# Shaping a minibinder against methylmalonyl-CoA epimerase

How can a small helical protein cover a surface where greasy side chains lie among charged groups and exposed backbone? Burying the nonpolar patches is favorable, but polar atoms that lose their water need new partners. This is the problem that methylmalonyl-CoA epimerase from a Gemmatimonadota bacterium poses for a 78-residue minibinder. Every structure and binding effect described here is computed, not measured.

Target sequence: MDHAAIAVRSFGQMVPLLEQLSGSKATRPERVERQGVEVCFVGNVELIRPLSEDNGVARFIDRRGPGLHHIAYRVPDVAHAMETLAALGYRFTSEEPMAGAGGHRIAFMHPRSTGGVLVELVEQA

Starting binder: SLAELKRLFEEFFRLARRFKNLMNSILRAMGFPVKEEDPFDDIPPIKKSEVPEAMKQLKETEKEMKEVSKEIKKVAQQ

Computed backbone of the complex, before any changes:
Amino acid sequence: MDHAAIAVRSFGQMVPLLEQLSGSKATRPERVERQGVEVCFVGNVELIRPLSEDNGVARFIDRRGPGLHHIAYRVPDVAHAMETLAALGYRFTSEEPMAGAGGHRIAFMHPRSTGGVLVELVEQA
Amino acid sequence: SLAELKRLFEEFFRLARRFKNLMNSILRAMGFPVKEEDPFDDIPPIKKSEVPEAMKQLKETEKEMKEVSKEIKKVAQQ
Repeated sequence: MDHAAIAVRSFGQMVPLLEQLSGSKATRPERVERQGVEVCFVGNVELIRPLSEDNGVARFIDRRGPGLHHIAYRVPDVAHAMETLAALGYRFTSEEPMAGAGGHRIAFMHPRSTGGVLVELVEQA
Repeated sequence: SLAELKRLFEEFFRLARRFKNLMNSILRAMGFPVKEEDPFDDIPPIKKSEVPEAMKQLKETEKEMKEVSKEIKKVAQQ
């Protein structure tokens, strides 16, 4: 597992909690303008704060509250992983890999096929 | 074999669901208003005093996911 991502409206309450629980210090928050979010890390946990209400993360929080948004898993070849998992009956939200942060290929497994977890595959050679 | 690979992925996603449910239970116990529900969640609500044990279980689950993913990579290369 590369990281777990938790959706929050504010870092103020979540960061001290995760620092206490993990013993790791939070990174400096950084804006990811392309995705409309601010992020910081506490250990291998990513905190994602939406910068506007017109945002998929904001809609997630509105419907489901703050909480675990997705887990990310590194694979050497996303297209090959998609083929293998599709052959085993797993589903994706798209037919082909997409461009993610930093231009890496990504794909999301549909939560219905994973038992309710949004799983991100991230290509890393 | 394909059957072995399927079994390993089923185990991996079972562990991923457990990881999610544990994390959300910990967040609820610490006062965050997590609304997401899993009808197959077998983790009972936890008290704040139980959070250290739940964190231990979360870390163990992550370790098990790492072990299964290593086996998936090994079987996939055969």

The binder meets the target through two helices and the loop between them. Each mutant is built on the template, meaning the best design so far, and every substitution is in the binder.

## 1. What does L2Q do at the start of helix 1?

Leu2 rests against target Leu88. The substitution is predicted to strengthen binding, and the mutant becomes the template. Gln2 keeps that contact, while binder Lys6 gains a hydrogen bond to the Leu88 backbone. A polar side chain may suit this helix end better.

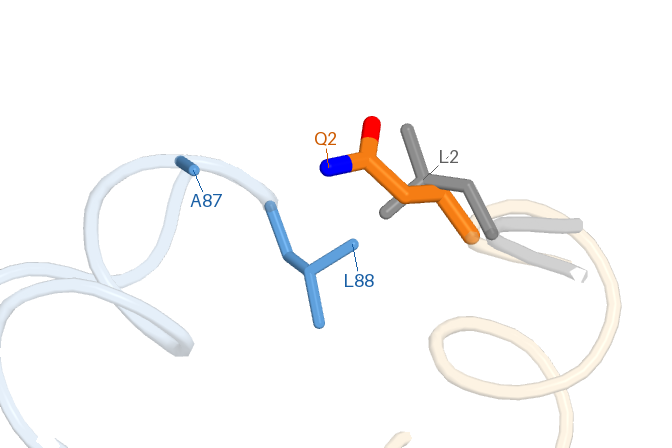
L2Q near target Ala87 and Leu88, with the old side chain gray, the new one orange and target residues blue. Dashes in these pictures mark polar contacts in a single prediction; the text goes by what most predictions agree on, which may be fewer bonds.

## 2. How does N24V affect the interface?

Asn24, in helix 1, hydrogen-bonds to the backbone of target Leu68. The mutant is predicted to bind far more weakly. It cannot be placed reliably on the target, plausibly because valine's side chain cannot supply that bond.

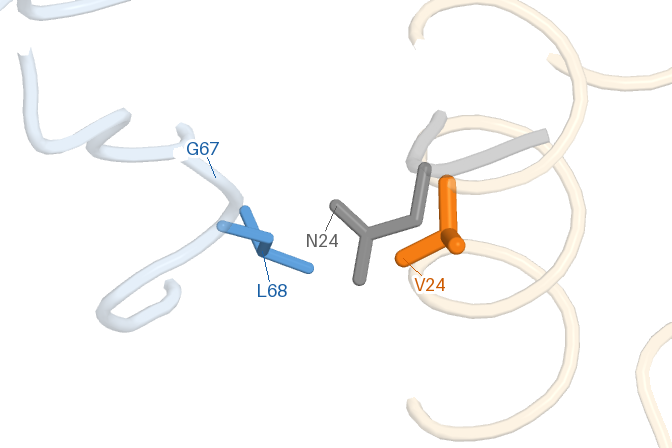
N24V beside target Gly67 and Leu68.

## 3. What happens with V34W in the loop?

Val34 only grazes target Arg64, Pro66 and Gly67. This mutant underperforms in silico. Trp34 makes little contact itself, and binder Pro33 loses target Pro66 as neighboring contacts shift. The bulky ring probably disturbs the loop for little return.

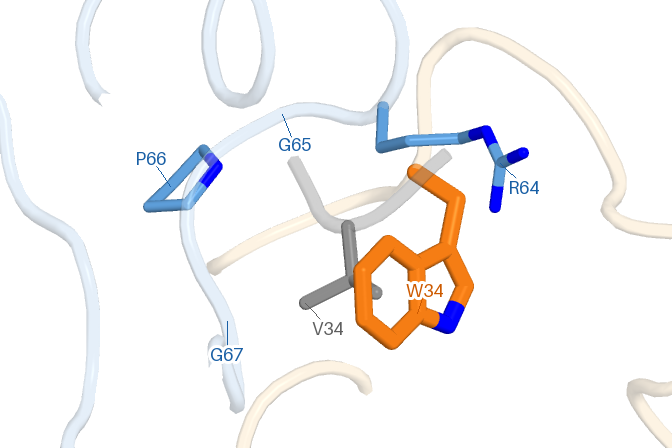
V34W alongside target Arg64, Gly65, Pro66 and Gly67.

## 4. What follows from E36G?

Glu36, in the loop, meets target Arg64 through packing, a salt bridge and a backbone hydrogen bond. Predicted binding is about the same, so the template stays. Gly36 hardly reaches Arg64, but new contacts, including binder Phe40 against target Arg112 and Gly115, may compensate.

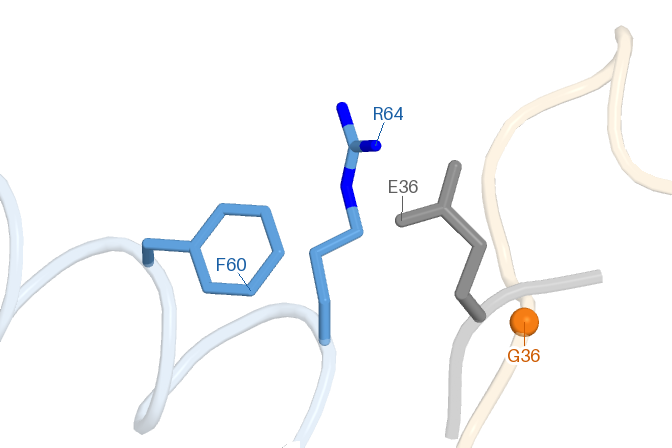
E36G with target Phe60 and Arg64.

## 5. How does K6Q+E62D compare?

Lys6 bonds to the backbone of target Leu88, while Glu62, in helix 2, touches target Met1 and hydrogen-bonds to Asn44. The pair performs much like the template in silico. Gln6 lies against Leu88 and Asp62 bonds to the Met1 backbone, so similar polar groups seem able to stand in.

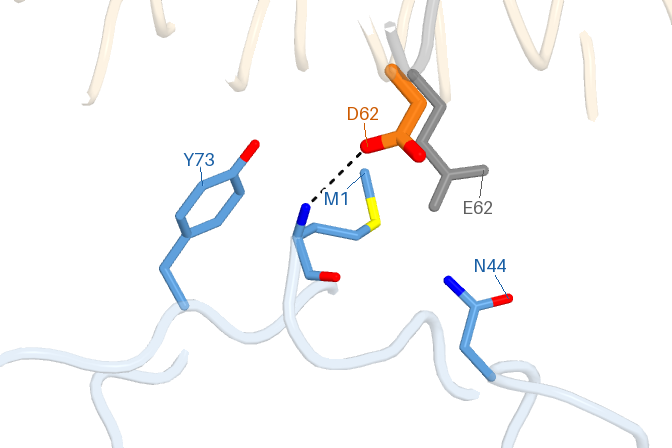
E62D among target Met1, Asn44 and Tyr73.

## 6. What does E10R+F32I change?

Glu10, in helix 1, brushes target Tyr90, and loop residue Phe32 covers target Gln13, Met14 and Leu17. Predicted binding scarcely moves. Arg10 stays peripheral, while Ile32 keeps the ring's partners and adds Pro66, suggesting that an aliphatic side chain can serve here.

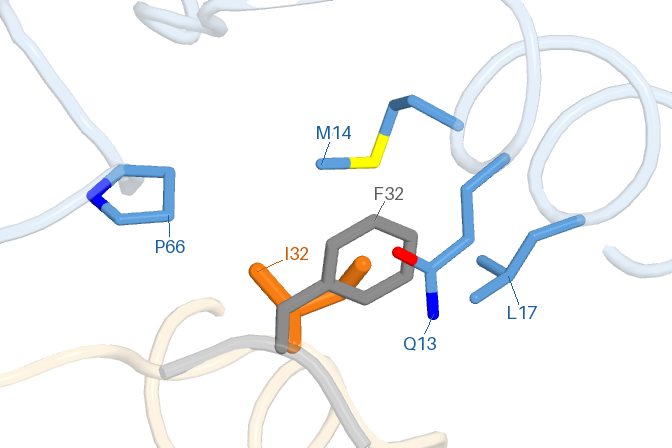
F32I against target Gln13, Met14, Leu17 and Pro66.

## 7. What is the effect of F12M+F19N?

In helix 1, Phe12 leans on target Tyr73, and Phe19 on target Met1, Ala4 and Leu68. Together the substitutions are predicted to weaken binding greatly. Met12 retains Tyr73, but Asn19 touches only Ile71. A small amide likely covers this nonpolar patch poorly, although neither substitution is tested alone.

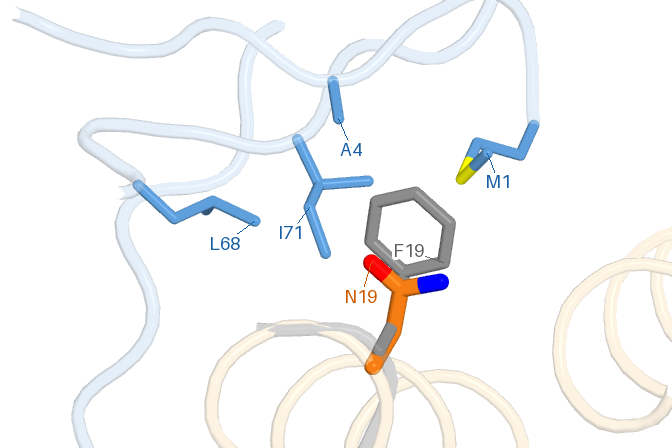
F19N among target Met1, Ala4, Leu68 and Ile71.

## 8. How does F32I+E62L fare?

Phe32 sits on target Gln13, Met14 and Leu17, while Glu62 contacts target Met1 and bonds to Asn44. The mutant underperforms severely in silico, and no dependable bound structure emerges. Because mutant 6 tolerates Ile32, suspicion falls on removing the polar group at position 62.

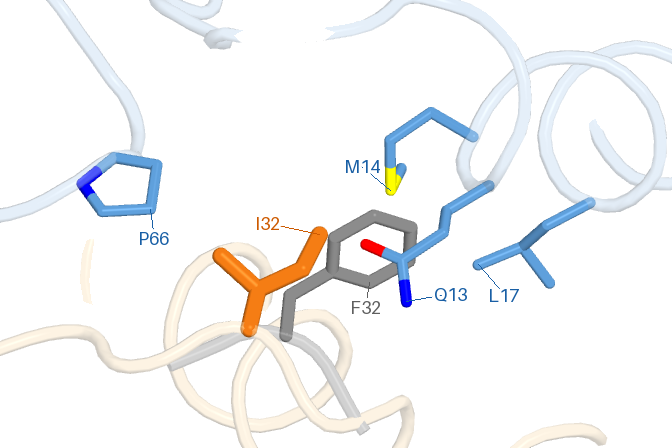
F32I near target Gln13, Met14, Leu17 and Pro66.

## 9. What comes of A16G+F19K in helix 1?

Ala16 touches target Val117, and Phe19 covers target Met1, Ala4 and Leu68. This pair is predicted to bind much more weakly. Both new residues make only faint contact. Lysine brings charge to a nonpolar patch and glycine can destabilize a helix, so either may contribute.

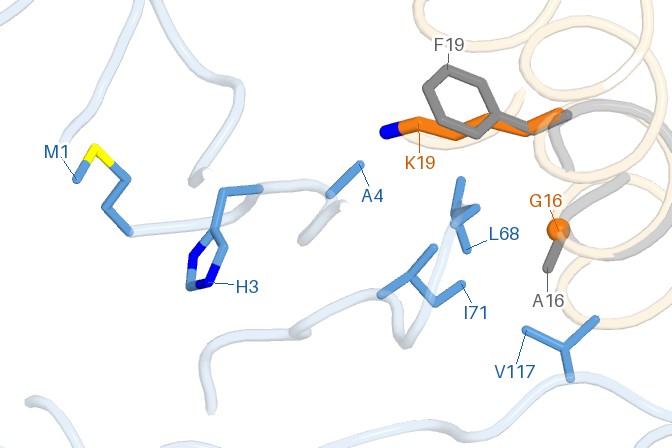
A16G+F19K with target Met1, His3, Ala4, Leu68, Ile71 and Val117.

## 10. Where does F19I+E36S lead?

Phe19 lies over target Met1, Ala4 and Leu68, and Glu36 pairs with target Arg64. The substitutions are predicted to weaken binding sharply. Ile19 reaches only Ile71, and Ser36 has no lasting partner. Since mutant 4 does without Glu36, the likelier cause is position 19, where hydrophobicity alone seems insufficient.

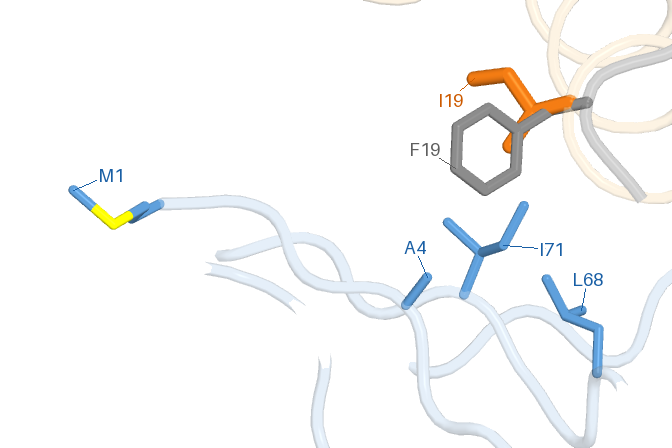
F19I beside target Met1, Ala4, Leu68 and Ile71.

## 11. What does V34T do to the loop?

Val34 skims target Arg64, Pro66 and Gly67. In silico, the mutant is roughly level with the template. Thr34 hydrogen-bonds to the Pro66 backbone, but binder Glu36 loses its backbone bond to Arg64. Gains and losses around the loop may cancel.

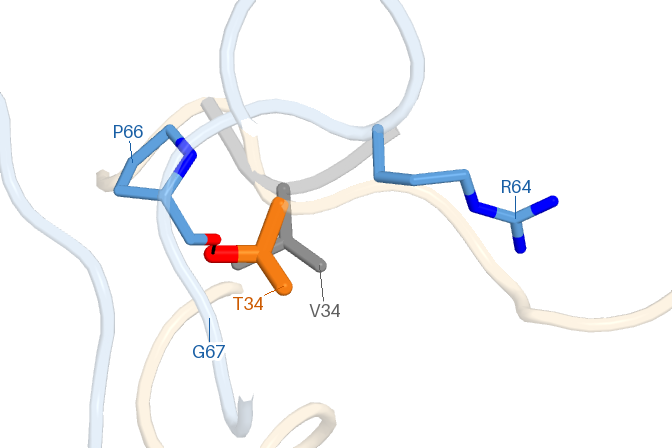
V34T near target Arg64, Pro66 and Gly67.

## 12. How does helix 2 respond to M55K+E62L?

Met55 rests on target Leu21, and Glu62 engages target Met1 and Asn44. The mutant is predicted to bind far more weakly, and its position on the target is uncertain. Both mutants carrying Leu62 thus fare poorly, though a charge beside Leu21 could also hurt.

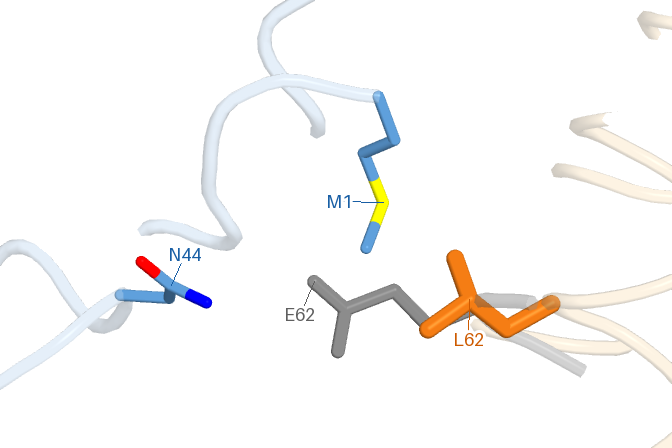
E62L with target Met1 and Asn44.

## 13. What results from F19Y+M30Y?

Phe19 contacts target Met1, Ala4 and Leu68, while Met30, late in helix 1, meets target Leu17. The mutant outperforms the template in silico and replaces it. Tyr19 covers Met1, Ala4 and Ile71, Tyr30 keeps Leu17, and binder Glu10 gains a hydrogen bond to target Tyr90. Broad rings may fit both patches well, but neither substitution can be credited alone.

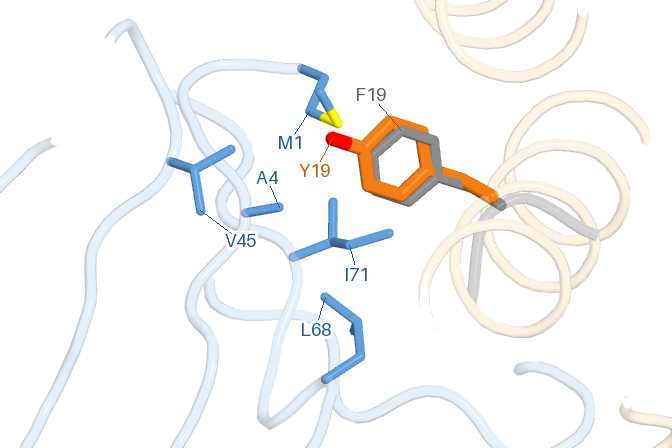
F19Y among target Met1, Ala4, Val45, Leu68 and Ile71.

## 14. What happens with F12Y+N24L?

Phe12 touches target Tyr73, and Asn24 bonds to the backbone of target Leu68. The pair is predicted to weaken binding. Tyr12 keeps Tyr73 and adds a bond to the target's Met1 backbone, whereas Leu24 simply lies against Gly67. As in mutant 2, losing the asparagine's hydrogen bond is a plausible cause.

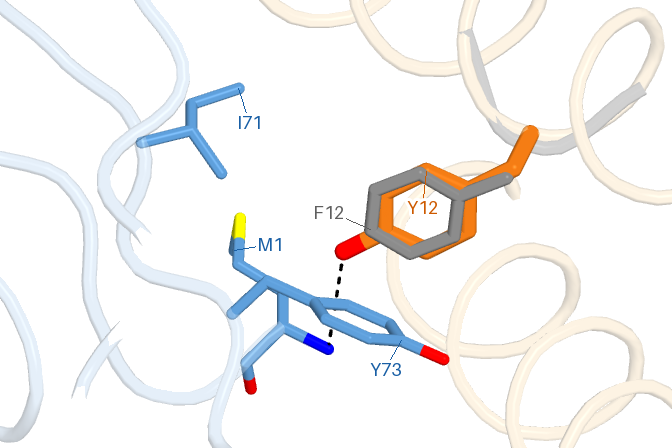
F12Y beside target Met1, Ile71 and Tyr73.

## 15. How does F9R behave?

Phe9, early in helix 1, nestles among target Leu85, Leu88 and Tyr90. Predicted binding is essentially unchanged. Arg9 keeps only Leu85, and binder Gln2 and Lys6 both lose Leu88. The contacts do not explain why this costs so little.

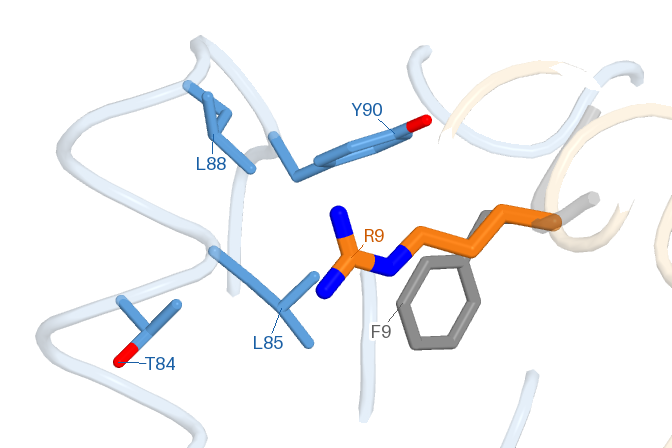
F9R with target Thr84, Leu85, Leu88 and Tyr90.

## 16. What is the effect of I26V?

Ile26, in helix 1, only just reaches target Leu21. The mutant about matches the template in silico. Val26 is similarly remote, so the missing carbon probably contributes little.

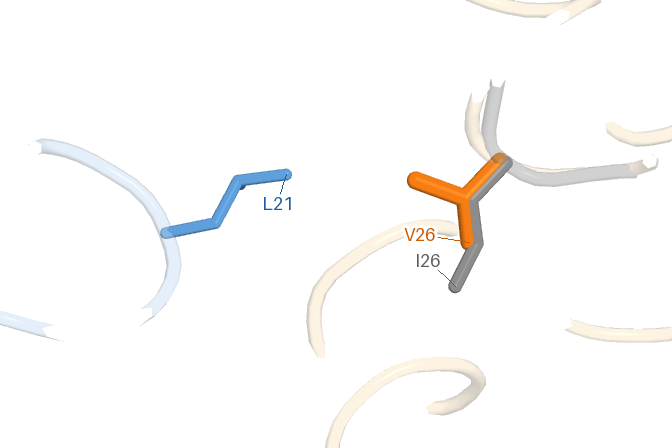
I26V near target Leu21.

## 17. What does E10S change?

Glu10 now touches and hydrogen-bonds to target Tyr90. The substitution leaves predicted binding about where it is. Ser10 bonds to Tyr90 through both side chain and backbone, suggesting that this contact needs no charge.

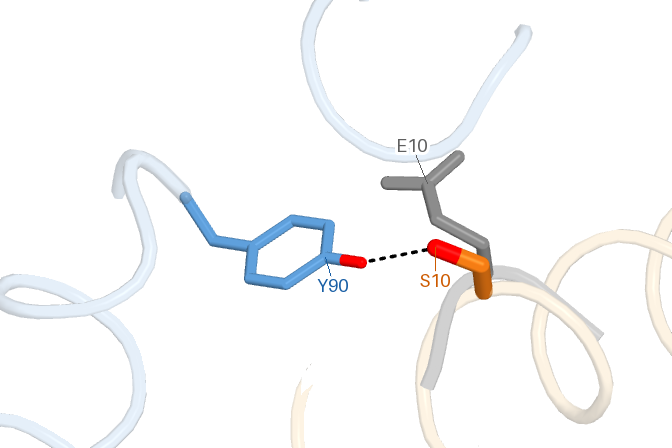
E10S beside target Tyr90.

## 18. How does I26W+F32Y compare?

Ile26 grazes target Leu21, while Phe32 spans target Gln13, Met14, Leu17 and Pro66. This mutant is predicted to bind more weakly. Trp26 reaches target Met14, Leu17 and Leu18, but Tyr32 gives up Gln13 and Leu17, and binder Leu27 loses target Ile6. The enlarged side chains may compete for the same surface.

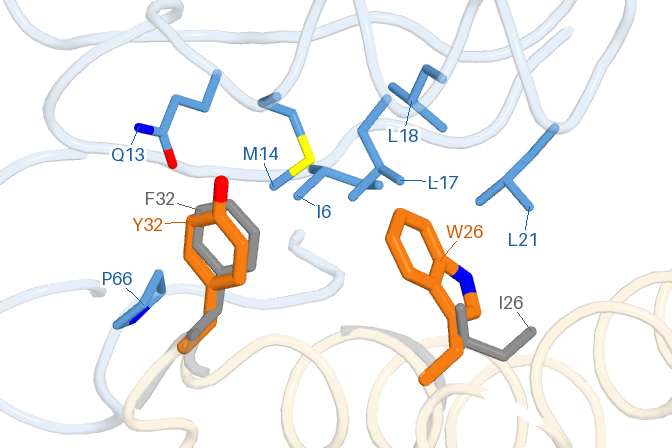
I26W+F32Y among target Ile6, Gln13, Met14, Leu17, Leu18, Leu21 and Pro66.

## 19. What follows from K35Q?

Lys35, in the loop, lies against target Arg64, and their backbones share a hydrogen bond. The substitution is close to neutral in silico. Gln35 preserves both interactions, presumably because backbone pairing depends little on the side chain.

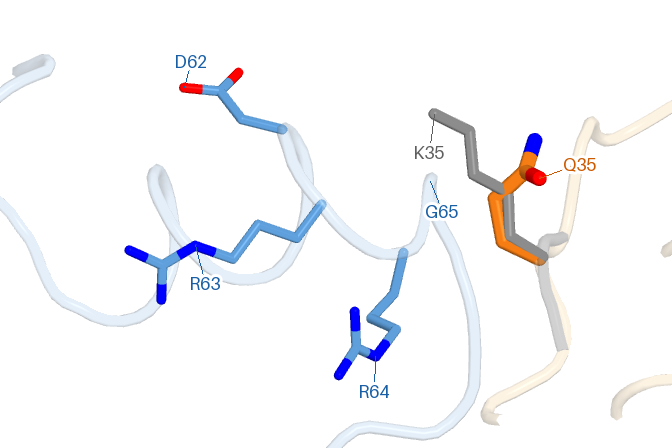
K35Q alongside target Asp62, Arg63, Arg64 and Gly65.

## What does this target want from a binder?

The best design is mutant 13, which carries L2Q+F19Y+M30Y. Its interface is modelled with confidence, and it is predicted to bind far more tightly than the starting design.

Final binder: SQAELKRLFEEFFRLARRYKNLMNSILRAYGFPVKEEDPFDDIPPIKKSEVPEAMKQLKETEKEMKEVSKEIKKVAQQ

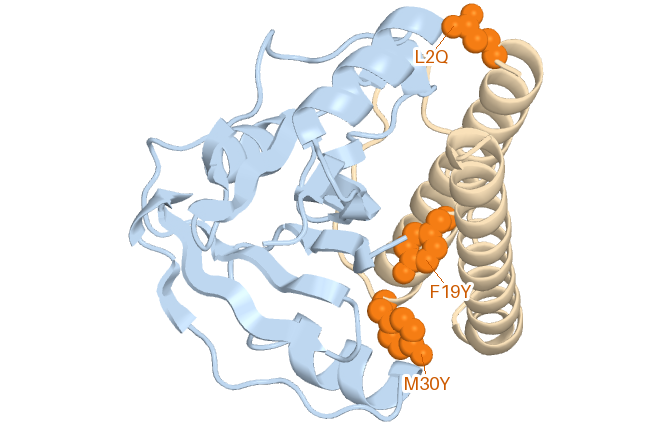
The final complex, with the target pale blue, the binder pale orange and side chains that differ from the start as orange spheres.

The predictions favor a largely hydrophobic face on helix 1, with phenylalanine or tyrosine at position 19 over target Met1 and Ala4. Binder Phe12, Phe13, Met23, Leu27 and Tyr30 extend that face, although positions 13, 23 and 27 are never varied. In the loop, position 32 accepts phenylalanine or isoleucine.

They also favor polar partners at particular spots: Asn24 for the target's Leu68 backbone, Gln2 near target Leu88 and, on evidence from paired substitutions, glutamate or aspartate at 62 near target Met1 and Asn44. Binder positions 9, 10, 35 and 36 are more forgiving.

The predictions argue against nonpolar residues at 24 or 62, losing the ring at 19, tryptophan at 34, and enlarging 26 and 32 together.